# Minibinder design review: flatworm MAT1

The target is the CDK-activating kinase assembly factor MAT1 from Platyhelminthes, possibly a single domain of it. Its site is mostly helical, mixing acidic and hydrophobic side chains, with aromatic residues in neighbouring loops.

Target sequence: MLDQSQSCPSCRANKYNNPQLKLMVNVCGHSLCENCVEVLFARGSGLCVQCKTPIRKANFRYQLFEDPLVQKEVELRKKILTDFNKREDDFDSLEEYDLYLEKIEEIVFNLMNDVDVDETKRYIEQYKKENKDIIKRNRLRPVGYFWLHGAMLLCC

Starting 90-residue minibinder: GFVMERLIQEGDRALARVTSDAGSAEALLHIPADEPPPREALVNAPRLSEPGRSELRRFFRSQGFRRVVVVRPFALLNAEFLRQFRELAQ

Predicted complex (target, then binder):
Amino acid sequence: MLDQSQSCPSCRANKYNNPQLKLMVNVCGHSLCENCVEVLFARGSGLCVQCKTPIRKANFRYQLFEDPLVQKEVELRKKILTDFNKREDDFDSLEEYDLYLEKIEEIVFNLMNDVDVDETKRYIEQYKKENKDIIKRNRLRPVGYFWLHGAMLLCC
Amino acid sequence: GFVMERLIQEGDRALARVTSDAGSAEALLHIPADEPPPREALVNAPRLSEPGRSELRRFFRSQGFRRVVVVRPFALLNAEFLRQFRELAQ
Repeated sequence: MLDQSQSCPSCRANKYNNPQLKLMVNVCGHSLCENCVEVLFARGSGLCVQCKTPIRKANFRYQLFEDPLVQKEVELRKKILTDFNKREDDFDSLEEYDLYLEKIEEIVFNLMNDVDVDETKRYIEQYKKENKDIIKRNRLRPVGYFWLHGAMLLCC
Repeated sequence: GFVMERLIQEGDRALARVTSDAGSAEALLHIPADEPPPREALVNAPRLSEPGRSELRRFFRSQGFRRVVVVRPFALLNAEFLRQFRELAQ
């Protein structure tokens, strides 16, 4: 059980045998060591060894948490926030902004837990269409973090 | 109304429980020592209905929290931090 989070599923290396082992994770939440990433994804993309999800080499990140599902959720949230990038000053009230943040968390929960996935994806696509100009404008602004997202992410 | 009890505090961060006749919730709080950064709350309210969550938002705002996000449930990252906070209180 603990060995799966500390070992590469492809080459079976672990940190006891290879103290300098560095595990990486992709969008599916499954891990692979740095060397196997270079070998198996040399062409830039491929299928996850464990779940067969199509993944890109560029989307591997070093594992910051022992639980790969936590890392998967963190990376999913970052992807959602790329498009859901409104700032507090884009809203008329603090309450509207807070409800917007709650909607972001609902989207992440739904996609992580396979709940209402099709409706959630349709909502995301409609949101991107309706907010095309503000999304584009806000990508030019410096990245800001809401404390609860940024502080928790930075601590890990 | 709601009553808040702080269970653990480490620097600017705290874990609190909020209870009322309608139910209870747990909250991860950011309470900066310096005035300019506002207080913020991430509130886990899995058993409260929409009217209960609205009342909870109003409660935290009355306690001086500027940002109040009520979720159901905490994200996995926040649930893991909550588990660690509870272990420290043991």

All structures and outcomes here are computed, and none is measured in a lab.

In the starting design, binder strand 5 runs along target D98, L101, E102 and E105. Strands 3 and 4 meet target W147 and L148, while helix 2 lies against target F65, L69, V70 and E73. Each candidate is made from the current lead, initially this design, and compared with it.

## E40P

With E40P, computed binding goes down sharply. Binder E40, in strand 4, rests against target W147, but the proline candidate cannot be placed reliably on the target. Proline lacks a backbone NH and may distort the strand.

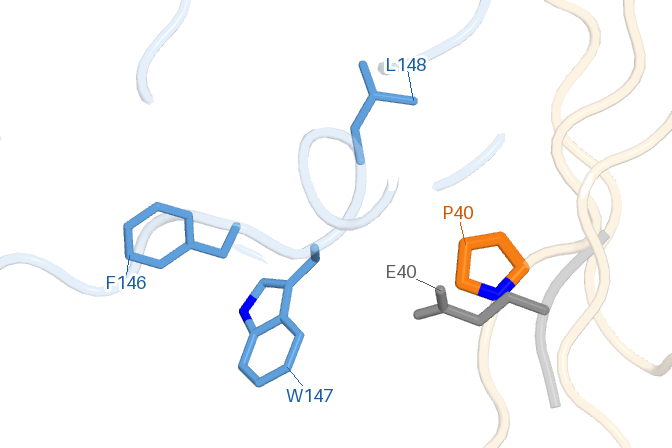
E40P near target F146, W147 and L148, with the old side chain gray, the new one orange and target residues blue. These views use one predicted model apiece and draw its polar contacts as dashes; the discussion ignores those that don't recur across predictions.

## R67W

R67W is a poorer predicted binder. In strand 5, R67 forms a salt bridge with target E88 and lies against Y97 and L101. Tryptophan hydrogen-bonds to E88, keeps Y97 and reaches target Y145, F146 and W147, but leaves L101. The pose shifts, changing helix 2 contacts too. The added aromatic packing apparently does not repay the lost charge pairing and original fit.

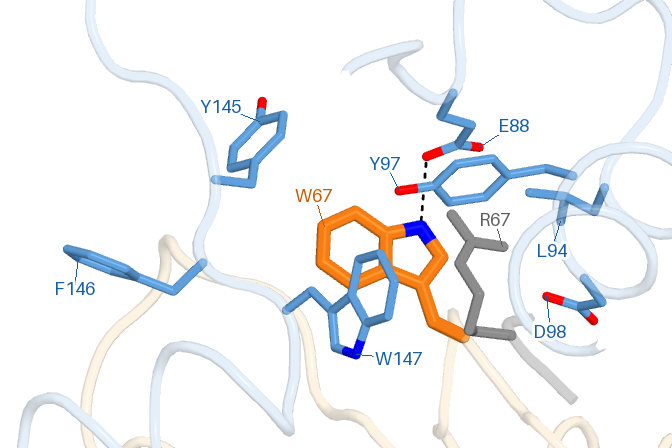
R67W with target E88, Y97, Y145, F146 and W147.

## E40D

E40D lowers computed binding. Both acids touch target W147 from strand 4, so the contacts do not explain the drop, though aspartate's shorter reach may matter.

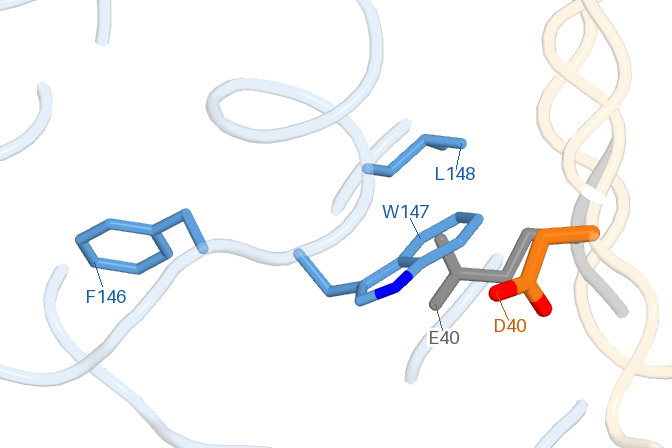
E40D beside target F146, W147 and L148.

## V69I+L77F

V69I+L77F makes a much poorer predicted binder. In the current lead, V69 of strand 5 sits against target L101 and E102, while L77 of helix 2 touches target F65 and V70 and makes a backbone hydrogen bond to E73. The candidate has no dependable pose. Either larger side chain could crowd the interface, but their effects cannot be separated.

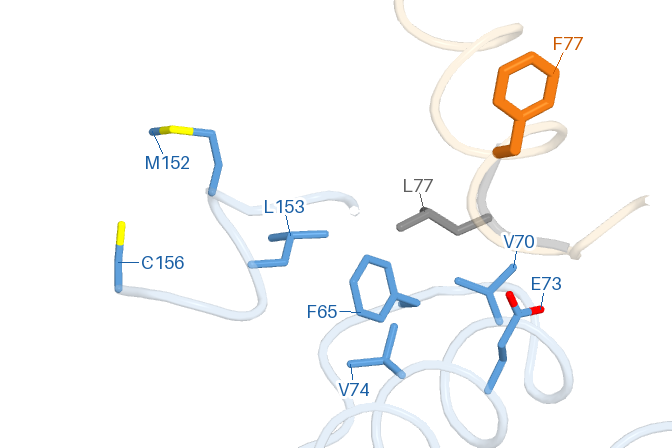
The L77F mutation among target F65, V70, E73, V74 and M152.

## R13L

Computed binding falls steeply with R13L. Binder R13, in strand 2, only grazes target A151 and C155, and those faint contacts do not explain why the leucine candidate lacks a convincing pose.

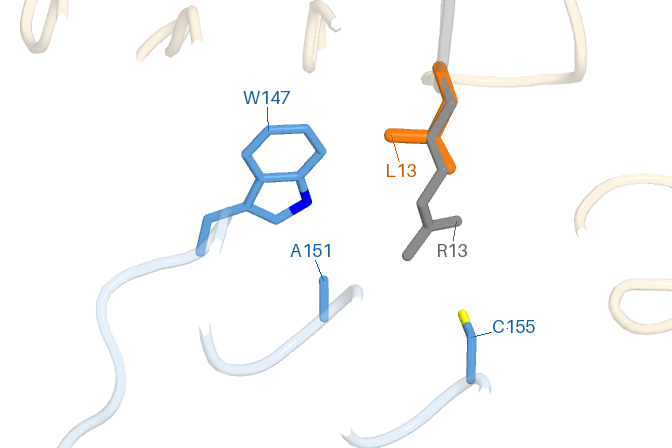
R13L laid onto the earlier pose, near target W147, A151 and C155.

## V69S

V69S sends computed binding far down. Valine lies against target L101 and E102, whereas serine leaves the binder's placement uncertain. A small polar side chain probably gives up both hydrophobic packing and valine's preference for a strand.

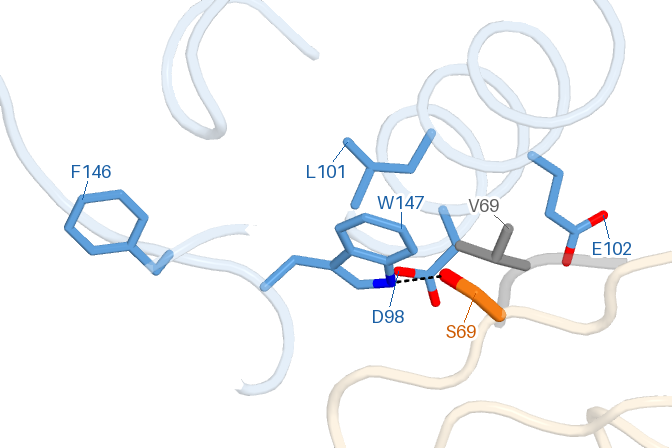
V69S with target D98, L101 and E102.

## A41S

The A41S candidate is a far poorer predicted binder. A41, in strand 4, makes only glancing contact with target L148, and no reliable complex emerges with serine. The hydroxyl might disturb the binder's own packing, but the contacts leave the cause open.

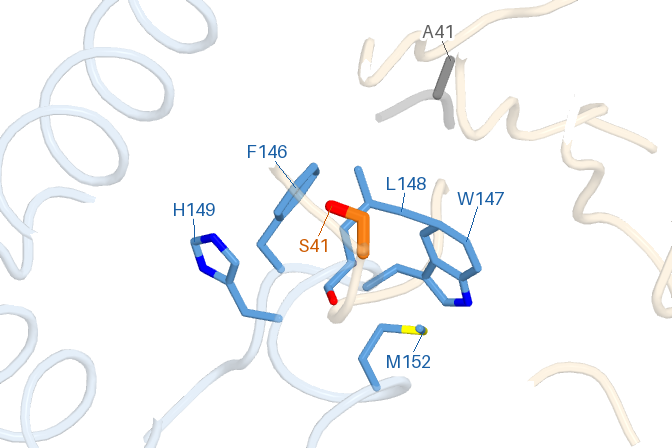
A41S overlaid on the earlier pose, near target W147, L148 and M152.

## R66L

With R66L, computed binding goes down. This binder loop position still touches target L94 but loses its salt bridge to target E88. Since the nonpolar contact survives, the missing charge is the likely cause.

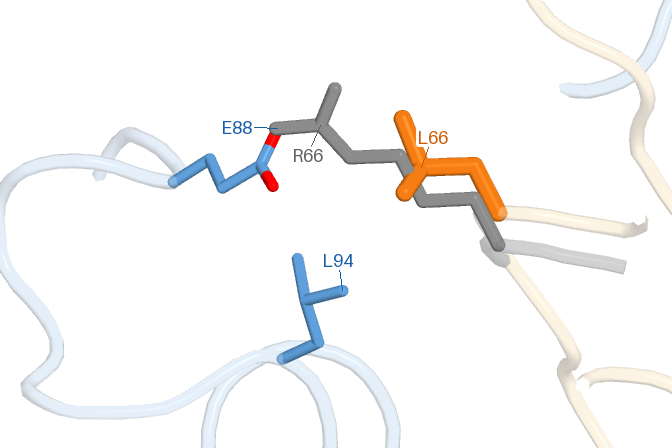
R66L beside target E88 and L94.

## A75S+L76P

With A75S+L76P, computed binding goes up, and this candidate becomes the current lead. Binder loop residue A75 only brushes target E73, R77 and E105, whereas serine hydrogen-bonds to E73. At the start of helix 2, proline keeps leucine's contact with target L69 but gives up those with target V70 and E73, including a backbone hydrogen bond.

The pose shifts: binder L77 leaves target F65 to pack against E73 and V74, and binder E80 reaches target V70. The new hydrogen bond may help, as may proline's rigidity at a helix start, but neither mutation is tested alone.

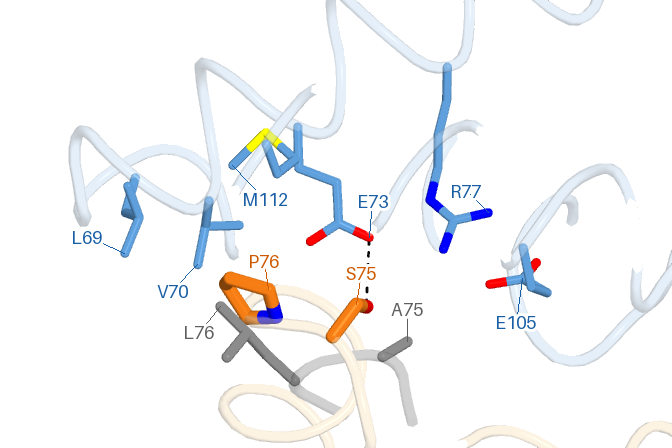
A75S+L76P with target L69, V70, E73 and R77.

## L42I

L42I leaves computed binding about level and is not kept. In strand 4, isoleucine only skims target L148, where leucine packs, and binder L77 loses its packing against target E73 and V74. These contacts seem to tolerate some loosening.

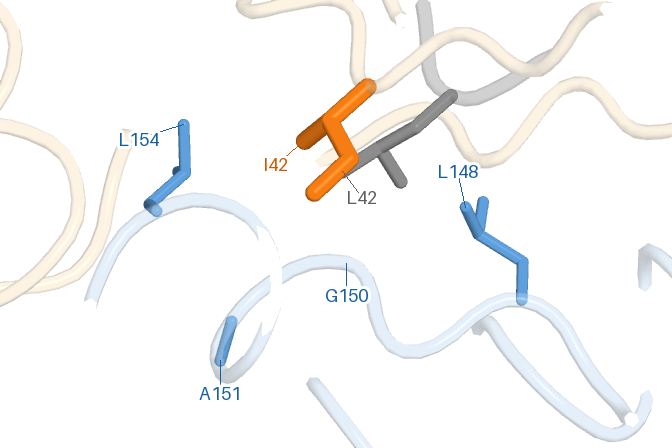
L42I near target L148, A151 and L154.

## E10K

E10K makes no appreciable difference to computed binding, so the current lead stands. Neither side chain holds a lasting target contact from strand 1, which probably explains why the charge reversal is tolerated.

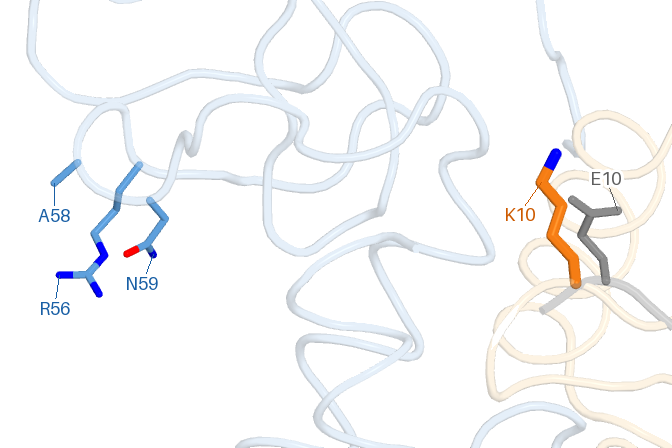
E10K with target R56, A58 and N59.

## L77I

L77I is about as good a predicted binder as the current lead and is not carried forward. Isoleucine in helix 2 loses leucine's contacts with target L64 and V70, but keeps the packing against E73 and V74 and the backbone hydrogen bond to E73. That smaller footprint appears sufficient.

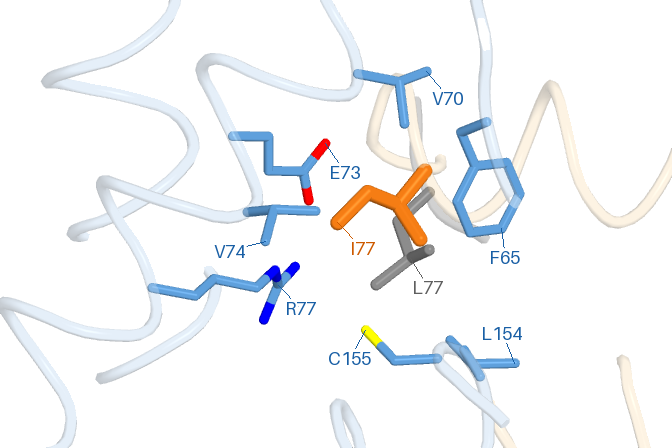
L77I beside target V70, E73 and V74.

## V70A+S75K

Computed binding drops heavily with V70A+S75K. In the current lead, binder V70 in strand 5 makes a backbone hydrogen bond to target E102, and binder S75 bonds to target E73. The candidate cannot be placed with confidence. Alanine may weaken the strand, or lysine may be too long for serine's place.

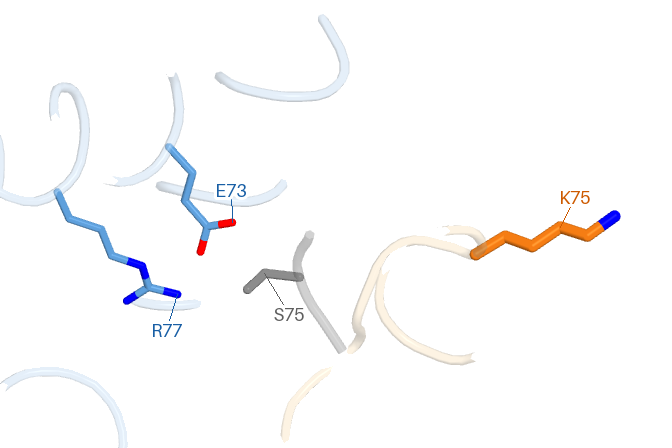
The S75K mutation laid onto the earlier pose, with target E73 and R77.

## P73I+S75K

P73I+S75K yields a much poorer predicted binder, in a different pose. Binder loop position 73 moves from target F109 to C155. Lysine abandons serine's bond to target E73, instead touching target F65 and hydrogen-bonding to the backbone of L154 and C156. This loop may help set the binder's orientation. Both S75K candidates fare badly, but each carries another mutation that could be responsible.

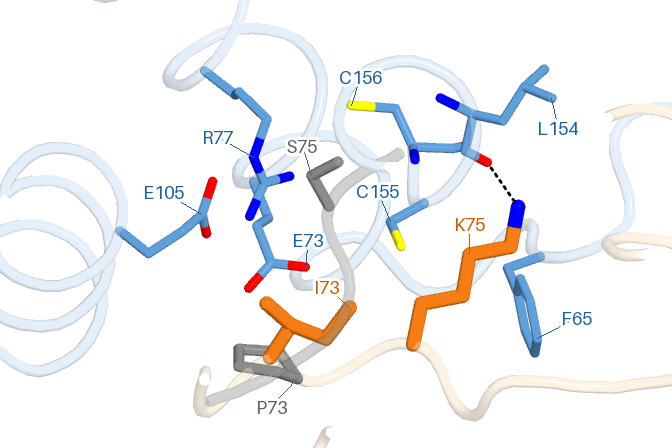
P73I+S75K with the old binder laid onto the new pose, near target F65, E73, L154, C155 and C156.

## N78Q

N78Q is a better predicted binder and becomes the current lead, retaining A75S+L76P. In helix 2, asparagine scarcely reaches target R77 and E105. Glutamine, one methylene longer, hydrogen-bonds to E105, and binder R57 also gains contact with target L99. The extra reach plausibly brings the amide within bonding distance of the acid.

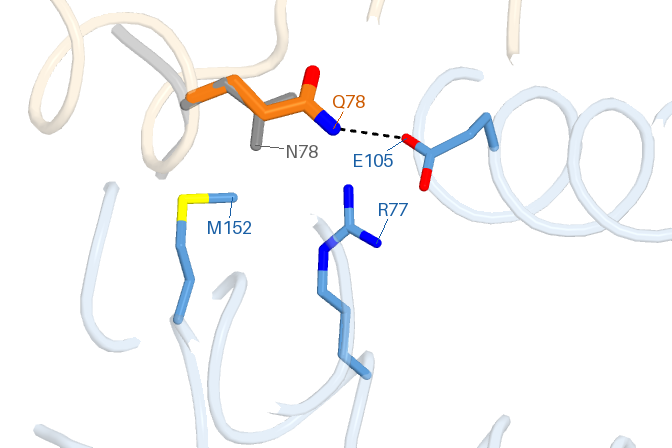
N78Q with target R77, E105 and M152.

## R57L+S75D

R57L+S75D takes computed binding down a long way. Binder R57, in helix 1, touches target L99 and forms a salt bridge with E102, while binder S75 bonds to target E73. No trustworthy pose remains after the change. Leucine cannot make the salt bridge, and aspartate would put an acid beside an acid, so either or both could account for the loss.

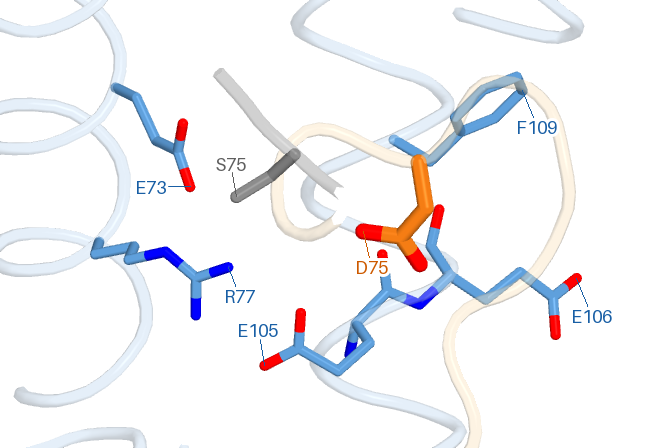
The S75D mutation overlaid on the earlier pose, near target E73, R77 and E105.

## R67G+L77Y

R67G+L77Y is a poorer predicted binder. Glycine loses arginine's salt bridge to target E88 and its packing against Y97, L101 and F146, leaving only faint contacts. Tyrosine keeps leucine's contacts with target V70, E73 and V74 and adds F65, M152 and L153. Elsewhere, binder R57 loses target L99, and binder P73 loses target F109. Removing arginine may outweigh the broader tyrosine packing, which would agree with R67W, though this pair does not isolate the cause.

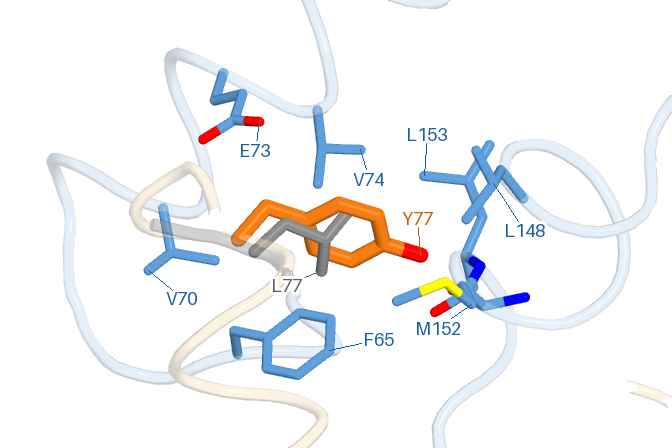
The L77Y mutation among target F65, V70, E73, V74, M152 and L153.

## A75S+L76P+N78Q

The best design overall carries A75S+L76P+N78Q. It is a far better predicted binder than the start, and its interface is modelled with confidence.

Final sequence: GFVMERLIQEGDRALARVTSDAGSAEALLHIPADEPPPREALVNAPRLSEPGRSELRRFFRSQGFRRVVVVRPFSPLQAEFLRQFRELAQ

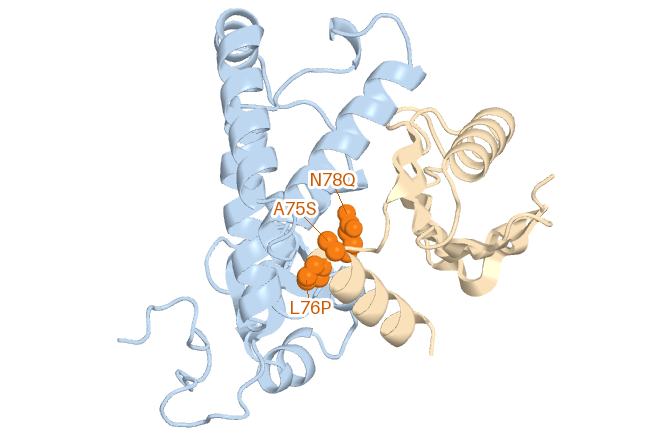
The whole final complex, with the target pale blue, the binder pale orange and side chains that differ from the start as orange spheres.

## What this target wants from a binder

The predictions favor positive side chains facing the target's acids: binder R66 and R67 at target E88, binder R61 at target D98, and binder R57 at target E102. Single mutations support keeping arginine at 66 and 67, while 57 changes only in a pair and 61 is untested.

They also favor a valine-rich strand 5. Binder V68 and V70 make backbone hydrogen bonds to target D98 and E102, binder V69 and V71 cover target L101, E102 and E105, and binder P73 follows against target F109. Facing target W147, binder position 40 does better with glutamate than with aspartate or proline.

Around binder helix 2, the preferred arrangement uses neutral hydrogen-bond donors: S75, together with P76, toward target E73, and Q78 toward target E105. Leucine and isoleucine serve about equally at binder positions 42 and 77, and position 10 accepts either charge.

The predictions argue against serine at binder 41 or 69 and leucine at 13, so even lightly contacting positions deserve care. Charged residues at binder 75 and aromatic ones at 77 appear only in double mutants with lower computed binding, which makes them suspect without establishing their individual effects.